# Mutating a minibinder against dihydropteridine reductase

The target is dihydropteridine reductase from Ecdysozoa.

Target sequence: MLFLELHYTISETSFIALIKTTKASMLRFATVWVGSIDLVPNEEADSNITVDKDATWEGQTQSVMSDLQKILGDEKLDAIFNVAGGWAGGNAKNKDFQKNSELMWKQSVWSSAIAAQASGKYLKEGGIITLPGAQPALEGTPGMIGYGMAKAAVHQLAKSLAAEGSGLPTGATAVAILPITLDTPMNRKWMPKADHSTWTSLDFIAELFLKWTKGEDRPKSGSLVQLVTKDNKTELVID

Starting binder: GKEVLRRVLEEALQENRDGGIDEESLEEARQAIIADDLTSEEMEFLYYLSQAVVKALRREGYTEFDFEDVAEFVEEYFRNQ

Every structure and change in binding described here is a computed prediction, not a laboratory measurement.

## Gly19Ala

Would Gly19Ala, in the binder's first helix, compromise its hold on the target? Unlikely; the predicted hold tightens greatly. Glycine only grazes the target's loop residues Pro192 and Lys193, whereas alanine rests against both. Binder Glu15 also gains a salt bridge to Lys193, though binder Ile21 loses touch with Pro192. The added methyl group probably fills a small gap and may steady the helix. This design becomes the template for further mutations.

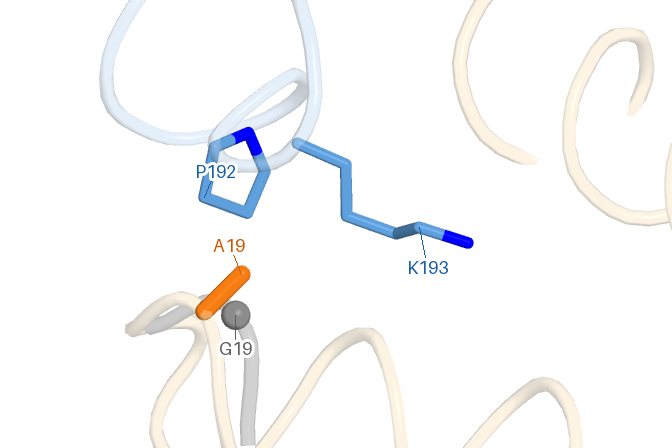
Gly19Ala beside target Pro192 and Lys193, with the old side chain gray, the new one orange and target residues blue. Each close-up shows one of several predicted models, with close polar atoms joined by dashes; the text counts only contacts that most of the models share.

## Glu15Ser/Ser25Phe

Does Glu15Ser/Ser25Phe, in the first and second helices, strengthen binding? No, predicted binding gets far weaker, and the binder cannot be placed reliably. Serine cannot keep the salt bridge to target Lys193, and phenylalanine may be too bulky where Ser25 meets target Trp190. Either could be responsible, and the template stays.

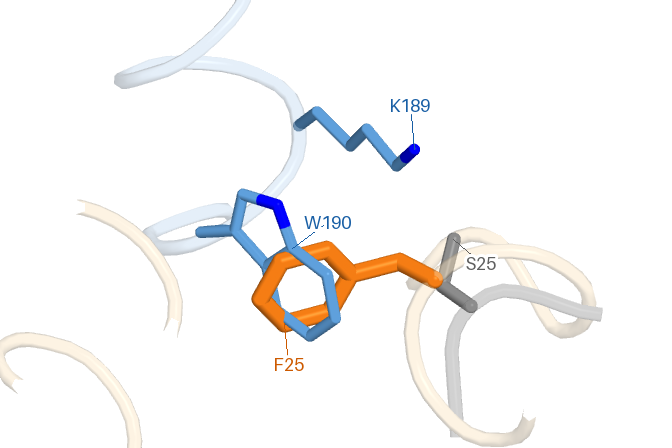
Ser25Phe laid onto the template's pose, beside target Lys189 and Trp190.

## Met43Lys/Glu44Met

Is it true that Met43Lys/Glu44Met, in the third helix, would leave binding unaffected? No, modelled binding rises sharply. Lys43 lies against target Trp87 and Ala88, as methionine does. Met44 keeps glutamate's contact with Trp87 and also reaches target Met191. A flexible, nonpolar chain plausibly suits these two neighbours better than a charge, although neither mutation is tested alone. Both enter the template.

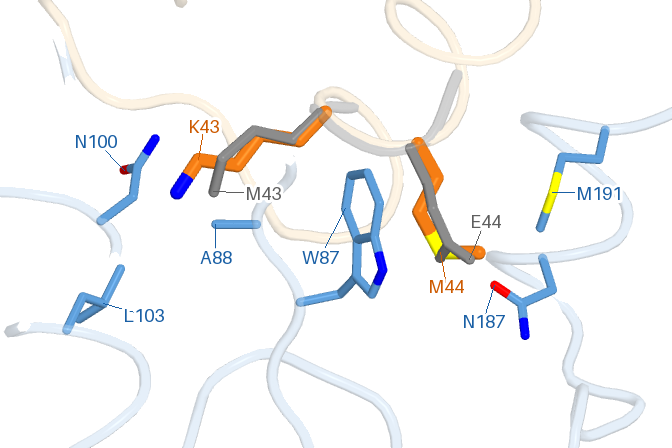
Met43Lys/Glu44Met with target residues including Trp87, Ala88 and Met191.

## Leu38Tyr/Glu68Gln

Is Leu38Tyr/Glu68Gln affinity-enhancing, affinity-reducing or neutral? It is predicted to reduce affinity. Leu38, in a binder loop, brushes target Glu12, while tyrosine finds no lasting partner. In the fourth helix, Glu68 sits against target Asn91, Lys93 and Asn94, hydrogen-bonding to the last. Glutamine loses that bond and only skims all three, which may explain the decline. Neither mutation is kept.

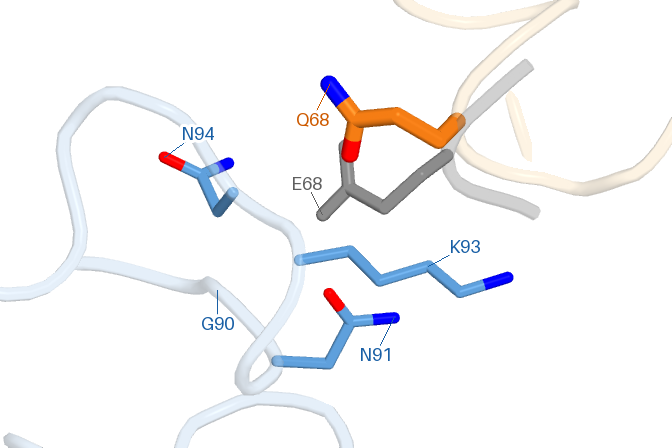
Glu68Gln beside target Gly90, Asn91, Lys93 and Asn94.

## Asn16Trp/Glu42Met

Would Asn16Trp/Glu42Met loosen the binder's hold? Unlikely; the hold is expected to tighten. In the first helix, Asn16 hardly reaches target Pro192 and Lys193, but tryptophan's broad ring lies against both. In the third, Met42 keeps glutamate's contact with target Trp190 while removing a charge beside that ring. Better nonpolar packing at either site could account for the gain, and both mutations join the template.

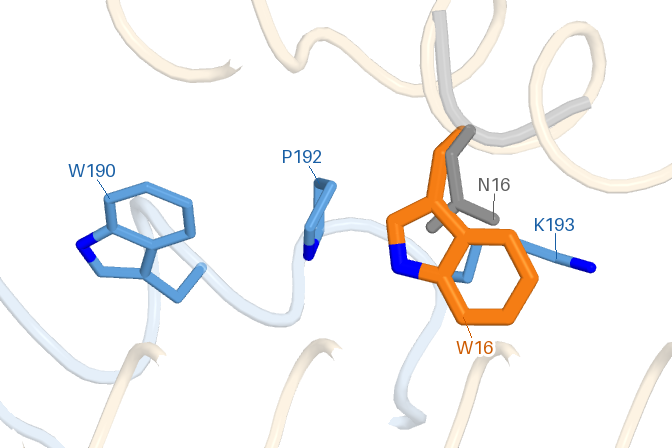
Asn16Trp beside target Trp190, Pro192 and Lys193.

## Ser25Glu/Glu75Gln

Does Ser25Glu/Glu75Gln make binding stronger? No, computed binding weakens. Glu25 touches target Lys189 in addition to Trp190, while Gln75, in the fourth helix, loses a faint contact with target Lys95. A larger, charged residue may sit poorly beside Trp190, or the lost attraction to Lys95 may matter. The template is unchanged.

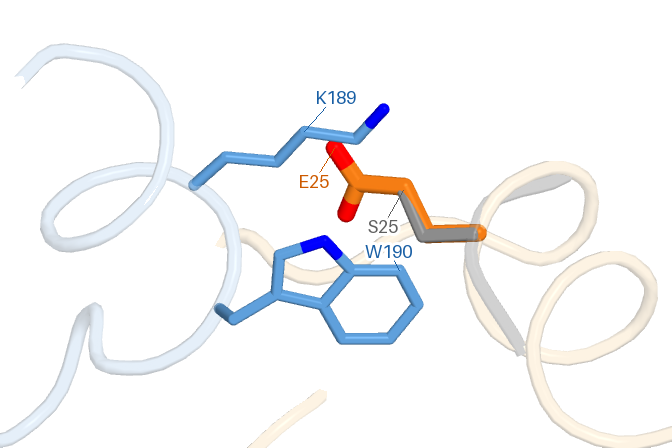
Ser25Glu beside target Lys189 and Trp190.

## Ile21Asp

Would Ile21Asp leave binding as it is? No, predicted binding drops. From a binder loop, Ile21 leans on target Trp190, whereas aspartate makes no consistent contact with the target. A short, charged side chain presumably prefers water to an aromatic surface. The template keeps isoleucine.

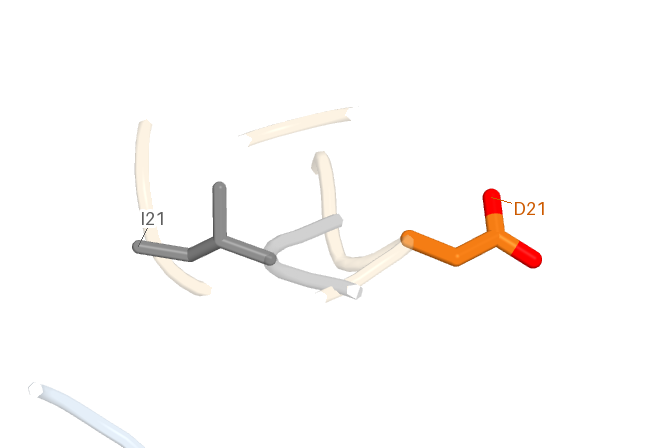
Ile21Asp, with the old binder laid onto the new pose and no target residue near enough to draw.

## Met42Trp/Phe45Met

How should we classify Met42Trp/Phe45Met: enhancing, reducing or neutral? As strongly affinity-reducing in the prediction, which yields no trustworthy arrangement of the complex. In the template, both third-helix residues press on target Trp190. Tryptophan may crowd that site, and methionine gives up an aromatic partner for it, but the effects cannot be separated. Both are discarded.

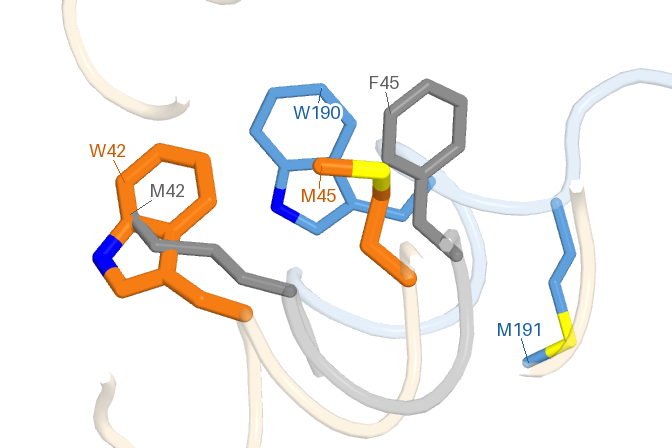
Met42Trp/Phe45Met beside target Trp190 and Met191.

## Ala19Leu

Is Ala19Leu likely to compromise the hold? Yes, the modelled hold weakens. Leucine touches target Pro192 and Lys193 just as alanine does, so the contacts alone do not explain the loss. Since alanine outperforms both glycine and leucine, the space probably suits a methyl group and little more. Ala19 stays.

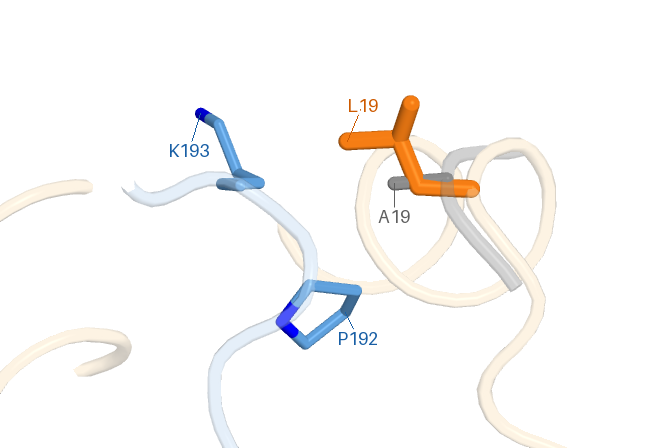
Ala19Leu beside target Pro192 and Lys193.

## Met42Trp/Met44Leu

Does Met42Trp/Met44Leu strengthen binding? No, binding is predicted to be much weaker. Trp42 still meets target Trp190, and Leu44 still meets target Trp87, but the shorter, branched leucine misses target Met191. Binder Glu41 also loses Trp190, although binder Trp16 gains a hydrogen bond to its backbone. Both designs containing Trp42 fare badly, which suggests crowding without isolating it. The template retains both methionines.

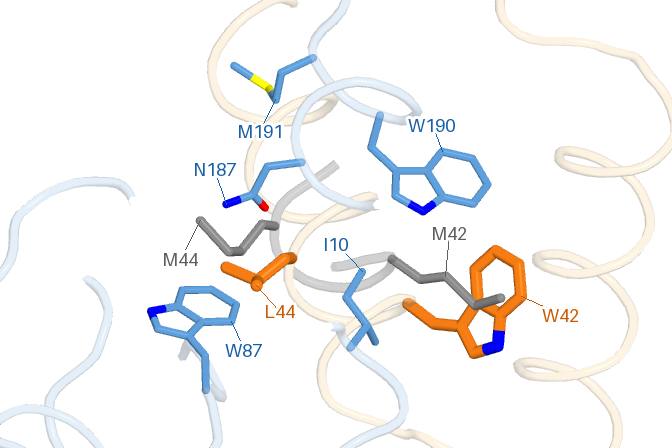
Met42Trp/Met44Leu with target residues including Trp87, Trp190 and Met191.

## Tyr48Ser

Is it true that Tyr48Ser would leave binding unaffected? Yes, predicted binding is essentially the same. Tyr48, in the third helix, rests on target Met191, and serine gives up that contact. Apparently a side chain can touch the target while contributing little. With nothing gained, the template keeps tyrosine.

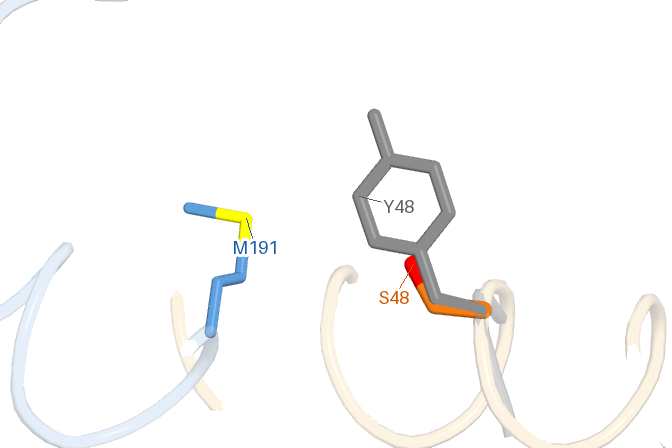
Tyr48Ser beside target Met191.

## Lys43Leu/Phe45Tyr

Does Lys43Leu/Phe45Tyr count as enhancing, reducing or neutral? It greatly reduces expected affinity, and no dependable binding position emerges. In the template, Lys43 contacts target Trp87 and Ala88, and Phe45 contacts target Trp190. Leucine may fit less well than unbranched lysine or methionine, or tyrosine may bury a hydroxyl without a partner. Neither is carried forward.

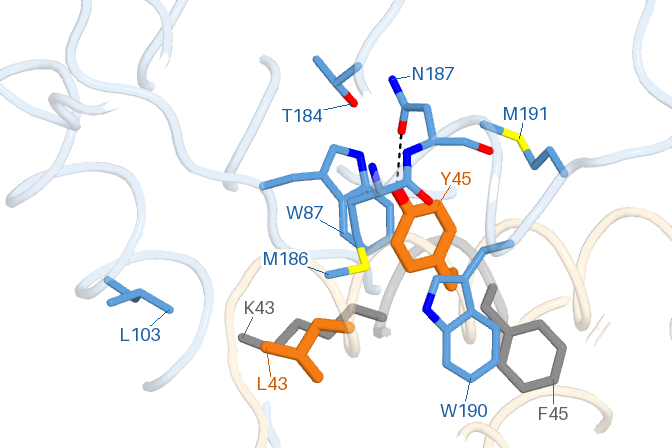
Lys43Leu/Phe45Tyr with target residues including Trp87, Trp190 and Met191.

## Glu41Tyr/Tyr47Leu

Would Glu41Tyr/Tyr47Leu, in the third helix, compromise the hold? Yes, the computed hold weakens severely. Tyr41 keeps glutamate's contacts with target Met186, Asn187 and Trp190 and adds target Ile10, while Leu47, like tyrosine, meets target Trp87. These contacts offer no clear explanation, and touching more residues need not mean fitting better. The template stands.

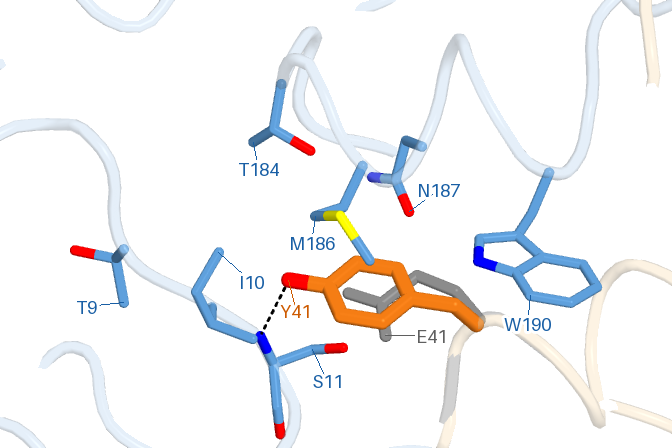
Glu41Tyr with target residues including Ile10, Met186, Asn187 and Trp190.

## Trp16Tyr

Does Trp16Tyr strengthen binding? No, modelled binding stays about the same. Tyrosine covers target Pro192 and Lys193 as tryptophan does, suggesting that either ring serves. Elsewhere, binder Glu68 gains a hydrogen bond to the backbone of target Asn91, while binder Glu41 comes near the like charge of target Glu12. The template keeps Trp16.

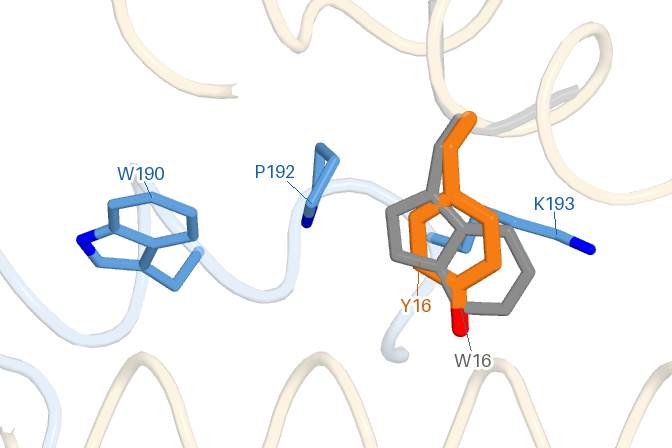
Trp16Tyr beside target Trp190, Pro192 and Lys193.

## Ala29Ile/Glu41Val

Where does Ala29Ile/Glu41Val belong: enhancing, reducing or neutral? It is predicted to reduce affinity sharply. In the second helix, Ile29 meets target Trp190 as alanine does, but with more bulk. Val41 retains target Met186 and Trp190 and loses Asn187. Crowding, the lost contact or the poorer fit of beta-branched residues in helices could each contribute. Neither mutation is adopted.

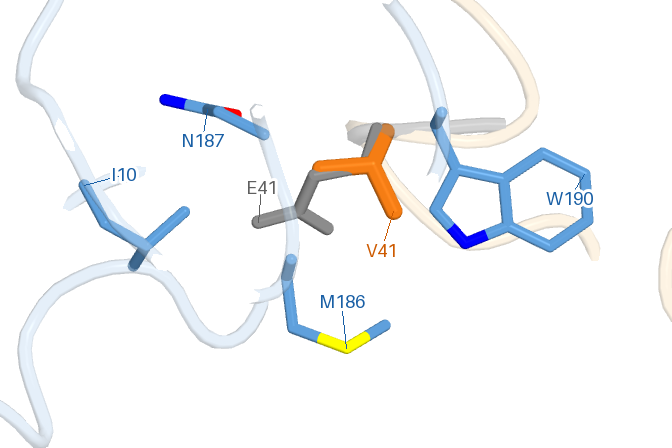
Glu41Val beside target Ile10, Met186, Asn187 and Trp190.

## What the target wants from a binder

The best design carries Asn16Trp/Gly19Ala/Glu42Met/Met43Lys/Glu44Met. Its interface is confidently modelled, and its predicted binding is far better than that of the starting binder.

Final sequence: GKEVLRRVLEEALQEWRDAGIDEESLEEARQAIIADDLTSEMKMFLYYLSQAVVKALRREGYTEFDFEDVAEFVEEYFRNQ

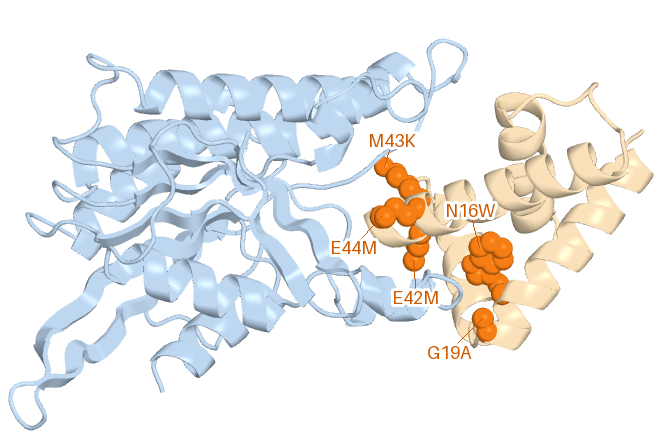
The final complex, with the target pale blue, the binder pale orange and side chains that differ from the start as orange spheres.

The predictions favor close, largely nonpolar packing around two target tryptophans. Trp190 is surrounded by binder Ile21, Met42 and Phe45, small Ser25 and Ala29, and Glu41. Trp87 meets binder Ser40, Tyr47 and the long, unbranched Lys43 and Met44, the last also reaching target Met191. Against target Pro192 and Lys193, they favor alanine at binder position 19 and accept either tryptophan or tyrosine at 16.

Around this core, binder Glu15, Glu28, Asp36 and Asp66 pair with target Lys193, Lys189, Lys99 and Lys93, respectively, and binder Glu68 hydrogen-bonds to target Asn94. Binder Tyr48 appears dispensable.

Single mutations argue against aspartate at binder position 21 and against glycine or leucine at 19. Less certainly, because the mutations come in pairs, the predictions disfavor removing the outer acidic residues, replacing Glu41 or Phe45, and adding bulk at 25, 29 or 42 beside target Trp190.